# An antibody Fv against a Roseobacter ABM domain

A lysine stands out from one helix of this ABM domain-containing protein from Roseobacter, its charge set beside a patch of methionines and other nonpolar side chains. The binder is an antibody Fv that covers this helix and the neighbouring strand.

Target sequence: MGVSEPVAEVVTFRLATGVAPEEFLKAANGIAPFLRASGAVISRTLSVDADGLWTDHITWTSMSAAKTAAQELMQRPEAMPMLKAIEEGSATMRHAPIMLTMD

Starting binder: VH: EVKLEESGGGLVQPGGSMKLSCVASGFTSGYTFINWVRQSPEKGLEWVAEIEIFFGNAVTYYAESVKGRFTISSDKSKRSVYLQMNNLRAEDTGIYFCSLNYVRVTYWGQGTLVTVSS VL: QAVVTQESALTTSPGETVTLTCRSSTGAFLHGDDANWVQEKPDHLFTGLIGGTNIKNPGVPARFSGSLIGDKAALTITGAQTDDEAIYFCALEYNNHTVFGGGTKLTVL

Modelled complex:
Amino acid sequence: MGVSEPVAEVVTFRLATGVAPEEFLKAANGIAPFLRASGAVISRTLSVDADGLWTDHITWTSMSAAKTAAQELMQRPEAMPMLKAIEEGSATMRHAPIMLTMD
Amino acid sequence: EVKLEESGGGLVQPGGSMKLSCVASGFTSGYTFINWVRQSPEKGLEWVAEIEIFFGNAVTYYAESVKGRFTISSDKSKRSVYLQMNNLRAEDTGIYFCSLNYVRVTYWGQGTLVTVSS
Amino acid sequence: QAVVTQESALTTSPGETVTLTCRSSTGAFLHGDDANWVQEKPDHLFTGLIGGTNIKNPGVPARFSGSLIGDKAALTITGAQTDDEAIYFCALEYNNHTVFGGGTKLTVL
């Protein structure tokens, strides 16, 4: 069986004051073409809990692809609306190999 | 131009402590990851630690051989990354380099020598 | 616990094409994970050559190229020069760690 090590990228954050969830969803979807062009995104889910904590969970084909894309994205104009919508100081990002997936 | 400069190496006794510095410049990023790598004749290149800085928040990772003894940290205002090394052992002897991965390009500093000897 | 394996030494001649290889014990390169290549010259002078498997660092001569070949990453020098005599390390990012190979000593005679 071939060795496959997809990677979870998990970003948690809060929205800046005055940003509506609908505005953020539009901004977050604005990076979809960049993500698709990478060829390395397996899936993306974006959620928010009752306390207003957002989670953007992207599954990547490799650690290198995930980290490279994150660096490139920080410079892309299509990412600026999303990045500006995030409350300064609230974002954390972690990467981890996925050890188990269940349908 | 990306530039990395290490400093802080020298001679230290076993059990001692030492702090290395890496000044990194010539790039702009809201997501930065910098590594410490050491080289010795016995082991070649050995990764030591990584710090990932995302919007001012840091996540750190360590090689098993240094966990609990070494701490990597940063000071954004000085554009610096540090490696605090405690309870040093002879096998920690080597040339310590900081390196940066930035958009698939890897940059290296010149290295700073750490000698752990009685 | 990934192990990255490289040839310990290779010999080539000026003008020849030589390929250095790098394999991961986890099969990372077959899965498409990226390799980085670093050149060491005396005295402990490290220069990044290739990142992202095939992206040359600025200033790296055109004769250097990187690729994936099956389960291996490869660094190819097309038209080797005596100045290319060096030790070449392959690096893999694995599980938030970087794993280096043992390095290949390239001799150009």

All structures and outcomes here come from prediction, not measurement, and real binding may differ. Binder residues carry H: for the heavy chain or L: for the light chain, while target residues have no prefix. Numbering is sequential along each chain and follows no antibody scheme.

At the start, that lysine, Lys67, pairs with H:Glu52. CDR-H1 and CDR-H3 meet the helix around Gln71, CDR-H2 reaches toward Met74 and Met93, and the light chain lies near the N-terminus and His95. Each design is built on the best so far, the incumbent, and compared with it.

## CDR-H2 and the strand edge

The first design changes H:Asn57 to Leu in CDR-H2, a large predicted regression from the incumbent. The asparagine hydrogen-bonds to the backbone of Ala91, in the loop leading into the strand. Leucine is similar in size but has no polar group, and it only grazes Gly89, Ala91 and Thr92. The likely cost is leaving that backbone without its partner.

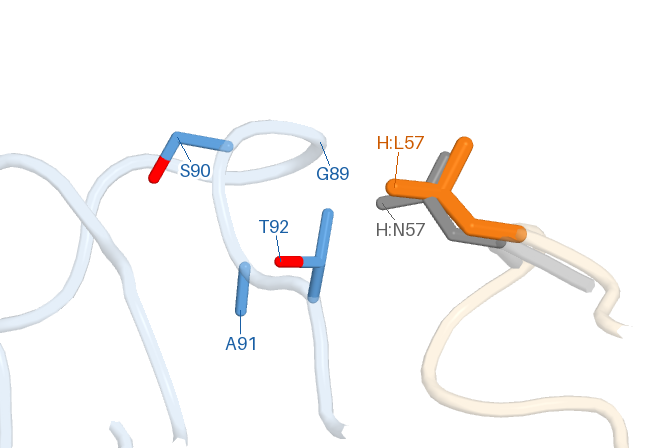
H:Asn57 to Leu beside Gly89, Ser90, Ala91 and Thr92, with the old side chain gray, the new one orange and target residues blue. Only one of the repeated predictions is pictured each time, with dashes for its possible hydrogen bonds; the text goes by what most predictions agree on, which may be fewer bonds.

There is reason to expect that H:Phe54 to Leu, in the same loop, makes binding weaker. The ring lies against Val11, Met74, Ala91, Thr92 and Met93, whereas leucine keeps only Ala91 and Met93. It seems too small to span this largely nonpolar patch, and the phenylalanine stays.

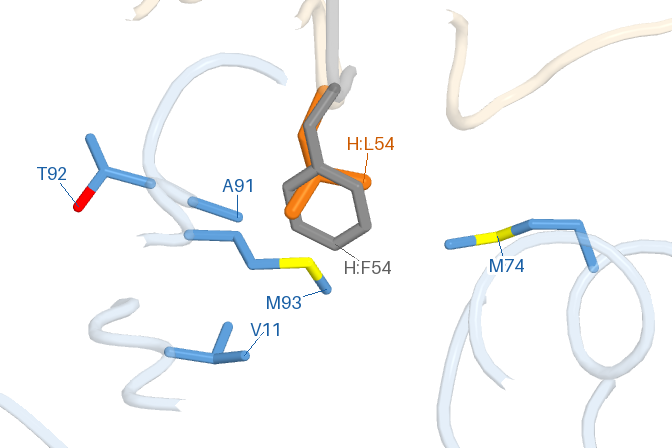
H:Phe54 to Leu with Val11, Met74, Ala91, Thr92 and Met93.

## The light-chain flank

With L:Asn95 to Ile in CDR-L3, the binder is predicted to underperform the incumbent. The asparagine just brushes Pro97, while isoleucine settles against Val7, Met63, His95, Ala96 and Pro97. The added packing does not explain the loss. Perhaps a β-branched residue suits the loop poorly; in any case, it is dropped.

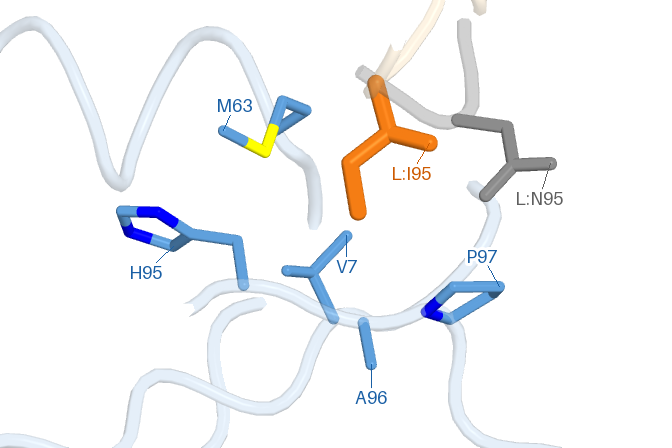
L:Asn95 to Ile with Val7, Met63, His95, Ala96 and Pro97.

Pairing H:Glu50 to Gln in CDR-H2 with L:His31 to Gln in CDR-L1 gives essentially no predicted change. H:50 stays at the margin of Lys67, and L:31 loses its hold on Ser4. Elsewhere, the H:Glu52 salt bridge and the backbone hydrogen bond from H:Tyr31 to Gln71 disappear, while L:Ala28 gains backbone bonds with Met1 and Val3. These shifts may offset one another. Neither substitution is kept.

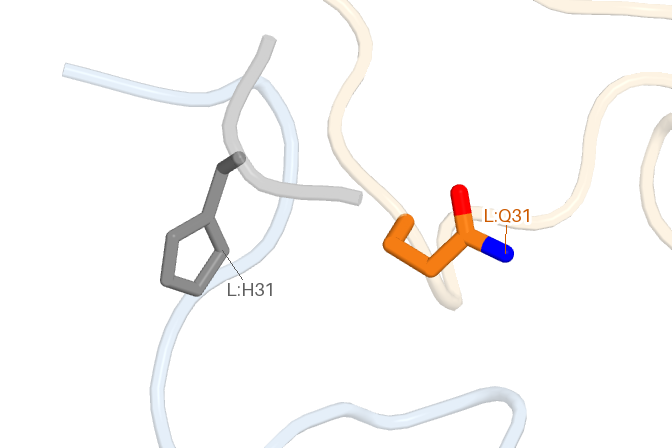
L:His31 to Gln, with the old binder laid onto the new pose and no target residue near enough to draw.

L:Glu93 to Asp, in CDR-L3, is expected to make binding neither stronger nor weaker. The glutamate hardly reaches Met63 and Lys67, and the shorter aspartate makes no lasting contact. There seems little to lose here in this pose, and the starting binder remains the incumbent.

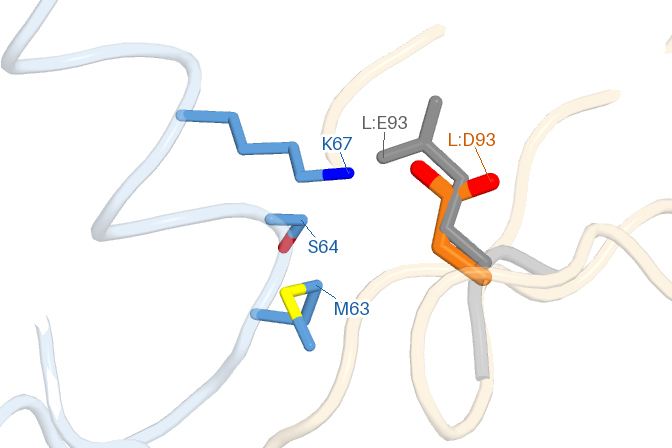
L:Glu93 to Asp near Met63, Ser64 and Lys67.

## The helix face around Gln71

With H:Val103 to Gln in CDR-H3 and L:Asp33 to Thr in CDR-L1, the modelled binder appears to match the incumbent. Glutamine gives up the packing on Glu72 but keeps the hydrogen bond to Gln71, which runs through the binder's backbone and so needs no particular side chain. L:33 trades a glancing contact with Ser62 for one with Ser4. The pair is set aside.

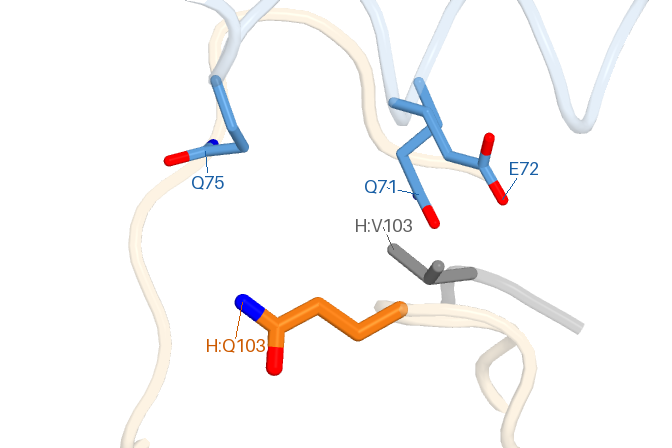
H:Val103 to Gln with Gln71, Glu72 and Gln75.

H:Tyr31 to Asn in CDR-H1, together with H:Val103 to Ile, comes out about level in the prediction. The tyrosine's packing on Ala70, Gln71 and Met93 gives way to an asparagine contact with Met74, and isoleucine rests on Glu72 as valine does. Both positions keep their backbone bonds to Gln71. The tie could hide opposing effects, and the incumbent is unchanged.

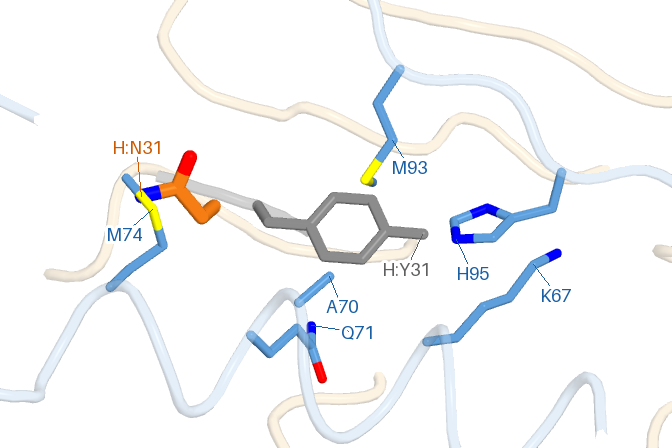
H:Tyr31 to Asn with Lys67, Ala70, Gln71, Met74, Met93 and His95.

There is reason to expect that H:Arg104 to Lys, in CDR-H3, strengthens binding. Both side chains are positive and both lie on Thr68. Elsewhere H:Tyr31 picks up His95 and H:Asn57 picks up Thr92, while L:Asp34 stops packing on Ser64. The slimmer lysine may let the loops settle differently, though the local contacts offer no clear reason. This design becomes the incumbent.

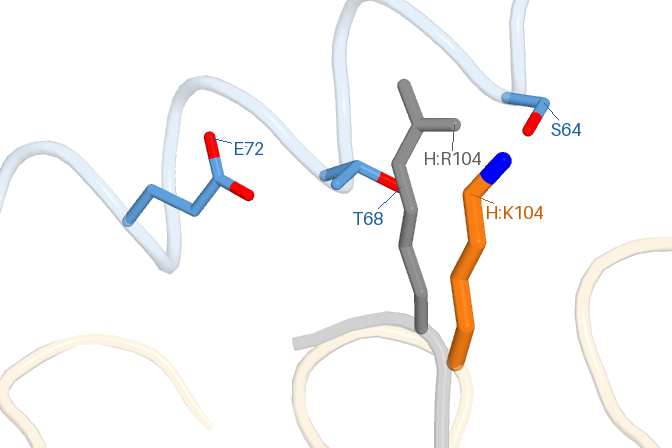
H:Arg104 to Lys with Ser64, Thr68 and Glu72.

## Lys67 and its surroundings

With H:Glu52 to Ile in CDR-H2, the binder is predicted to fall far below the incumbent. The salt bridge to Lys67 is replaced by packing on Met93, and neighbouring contacts reshuffle. A covered lysine generally needs a polar partner, so putting a hydrocarbon in the acid's place probably costs more than the packing repays.

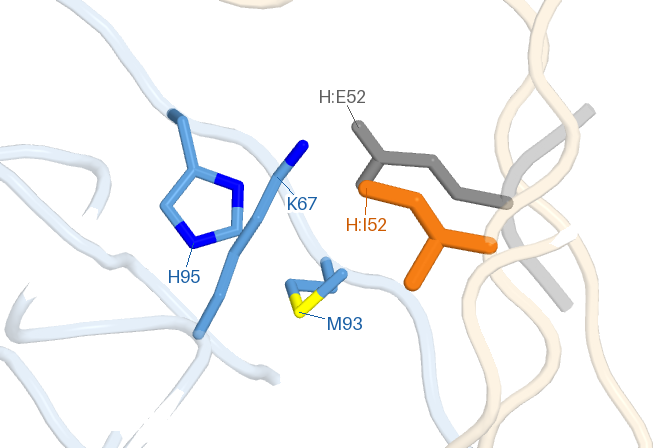
H:Glu52 to Ile with Lys67, Met93 and His95.

H:Glu52 to Asp is a predicted improvement on the incumbent. The salt bridge to Lys67 survives on a side chain one methylene shorter. H:Tyr31 now packs on Lys67, giving up His95 and its backbone bond to Gln71. L:Asp34 returns to Ser64, and L:Asn96 loses a hydrogen bond to Lys67. Aspartate may hold the charge in place with less flexibility to surrender, and it is carried forward.

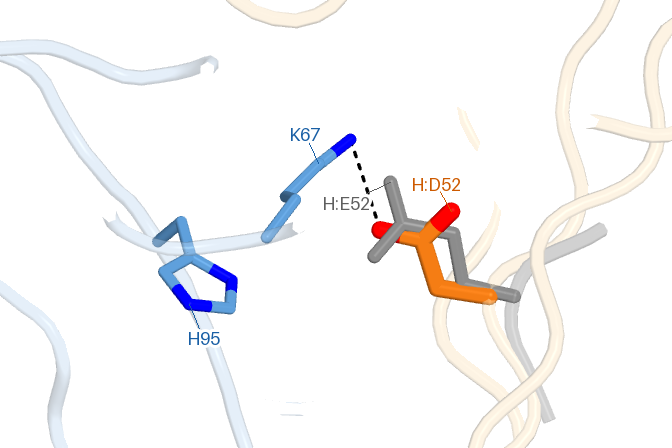
H:Glu52 to Asp with Lys67 and His95.

Combining H:Phe33 to Trp in CDR-H1 with L:Asn95 to Tyr is expected to weaken binding. Tryptophan covers Lys67 and Gln71 as phenylalanine does, and tyrosine keeps Pro97 while adding packing and a hydrogen bond at Glu5. However, H:Asn57 loses its bond to the Gly89 backbone, and L:Asn96 its bond to the His95 backbone. The larger rings may displace their neighbours, but neither can be singled out, and both are dropped.

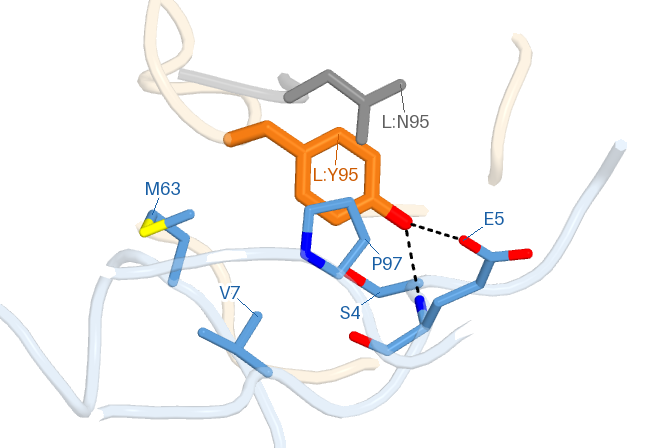
L:Asn95 to Tyr with Ser4, Glu5, Val7, Met63 and Pro97.

With H:Phe55 to Leu in CDR-H2 and H:Val103 to Ile, the binder is predicted to outbind the incumbent. Leucine keeps Met74 and exchanges Leu83 for Ala91. Isoleucine retains the backbone bond to Gln71 and now packs on that residue as well as Glu72. Both plausibly refine the fit, but neither is tested alone, so the credit belongs to the pair. Both enter the incumbent.

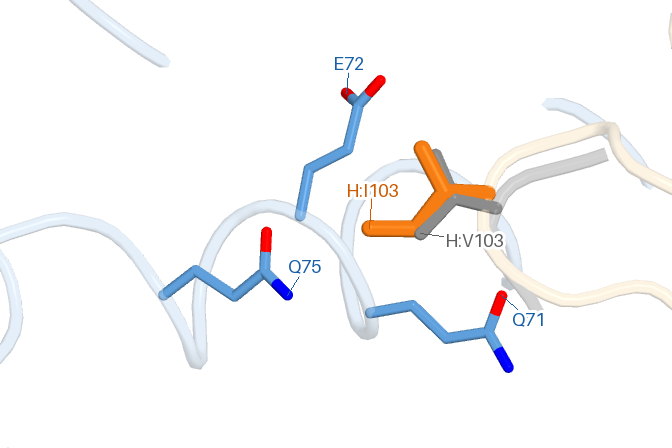
H:Val103 to Ile with Gln71, Glu72 and Gln75.

H:Asp52 to Trp is a large predicted regression. The indole spreads over Met63, Lys67, Met93 and His95, but the salt bridge is gone and H:Tyr31 loses its contact with Lys67. As with isoleucine, nonpolar packing seems a poor replacement for an acid here, so the aspartate stays.

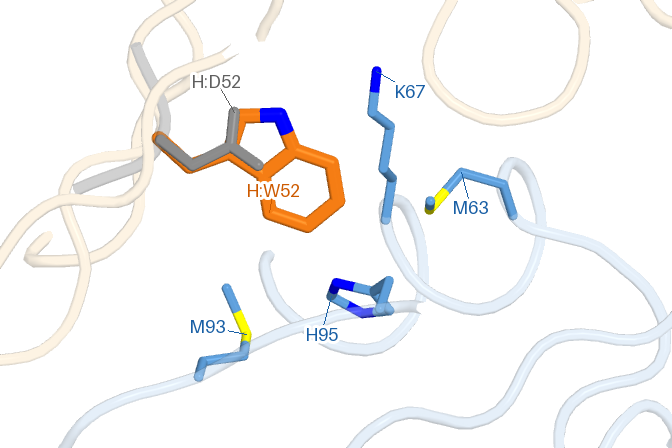
H:Asp52 to Trp with Met63, Lys67, Met93 and His95.

H:Phe33 to Tyr with L:Glu93 to Phe is expected to leave binding about the same. Tyrosine keeps Lys67 but loses Gln71. In this incumbent, L:Glu93 packs on Met63 and Lys67 and forms its own salt bridge to the lysine, whereas phenylalanine retains only Met63. That bridge may be dispensable while H:Asp52 is present, though the accompanying substitution clouds the inference. Neither is adopted.

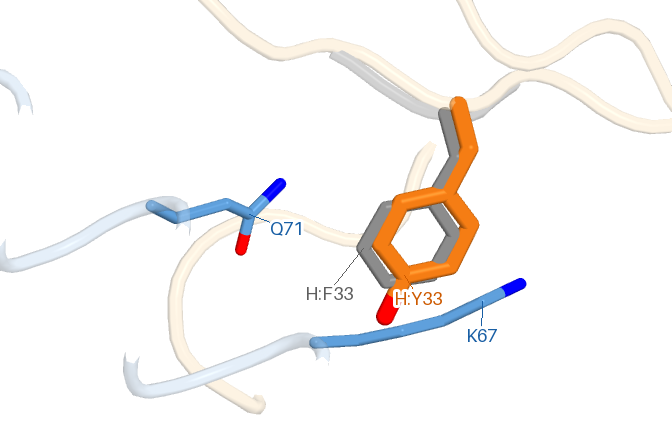
H:Phe33 to Tyr with Lys67 and Gln71.

## The rim of the interface

With H:Tyr102 to Leu in CDR-H3, the modelled binder appears to match the incumbent. Tyrosine packs on Gln71 and hydrogen-bonds to Gln75, while leucine only skims Gln71. H:Tyr31 regains its backbone bond to Gln71, and L:His31 slips off Val3 and Ser4. The bond to Gln75 may be worth little, as is common where water can substitute. The tyrosine remains.

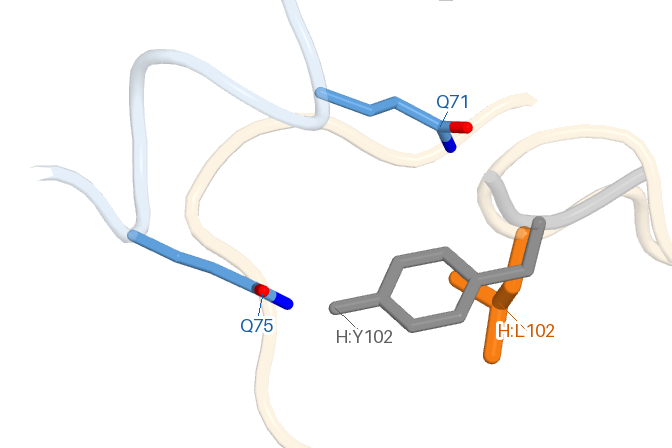
H:Tyr102 to Leu with Gln71 and Gln75.

H:Val59 to Ala in CDR-H2, with L:Gly27 to Asp in CDR-L1, brings no appreciable predicted change. Alanine gives up most of valine's contact with Arg94. Where glycine scarcely meets Gly2, aspartate makes a backbone bond with it, packs on Val3 and hydrogen-bonds to Ser4. The N-terminus may be too mobile to reward these contacts, or the substitutions may cancel. Neither is kept.

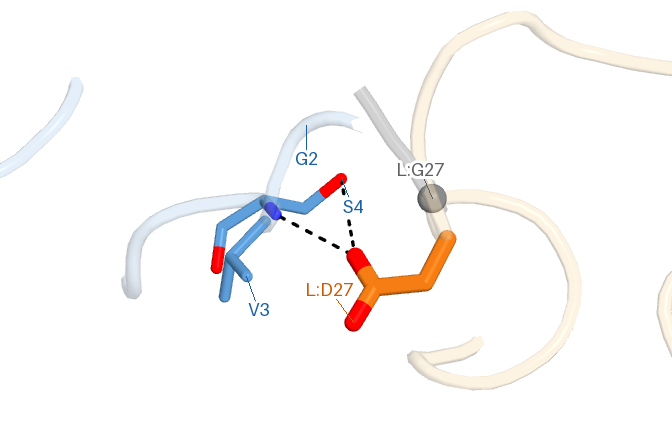
L:Gly27 to Asp with Gly2, Val3 and Ser4.

## The whole interface

The best design carries H:Glu52 to Asp, H:Phe55 to Leu, H:Val103 to Ile and H:Arg104 to Lys. It is predicted to bind far better than the starting binder, and its interface is modelled with confidence.

Final binder: VH: EVKLEESGGGLVQPGGSMKLSCVASGFTSGYTFINWVRQSPEKGLEWVAEIDIFLGNAVTYYAESVKGRFTISSDKSKRSVYLQMNNLRAEDTGIYFCSLNYIKVTYWGQGTLVTVSS VL: QAVVTQESALTTSPGETVTLTCRSSTGAFLHGDDANWVQEKPDHLFTGLIGGTNIKNPGVPARFSGSLIGDKAALTITGAQTDDEAIYFCALEYNNHTVFGGGTKLTVL

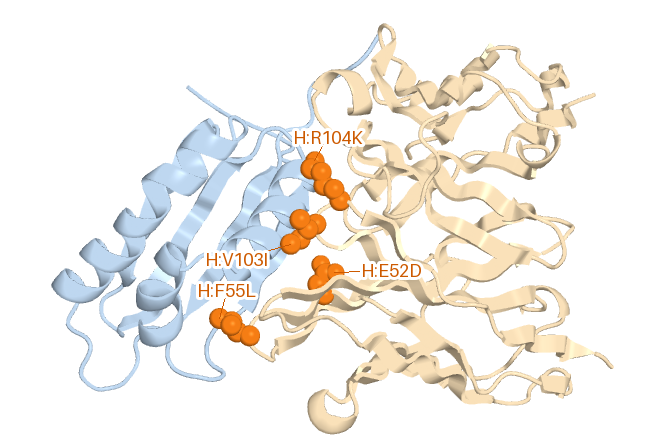
The final complex, with the target pale blue, the binder pale orange and side chains that differ from the start as orange spheres.

The predictions favor an acid at H:52 facing Lys67, with aspartate preferred to glutamate. H:Glu50 and L:Glu93 also pair with that lysine in the final model, and the rings of H:Tyr31 and H:Phe33 lie against it. They favor phenylalanine at H:54, spanning Val11, Met74 and Met93, and asparagine at H:57, bonded to the backbone of Gly89 and Ala91.

Along the helix, the models prefer lysine to arginine at H:104, and leucine at H:55 together with isoleucine at H:103. Backbone bonds from H:Asn101 and H:Ile103 hold Gln71. H:102 and the contacts near the N-terminus appear more forgiving.

The predictions argue against nonpolar replacements at H:52 or H:57, a smaller side chain at H:54, and isoleucine at L:95, as well as tyrosine there combined with tryptophan at H:33. On this target, they favor conservative adjustments that preserve the polar pairings over substitutions that simply touch more surface.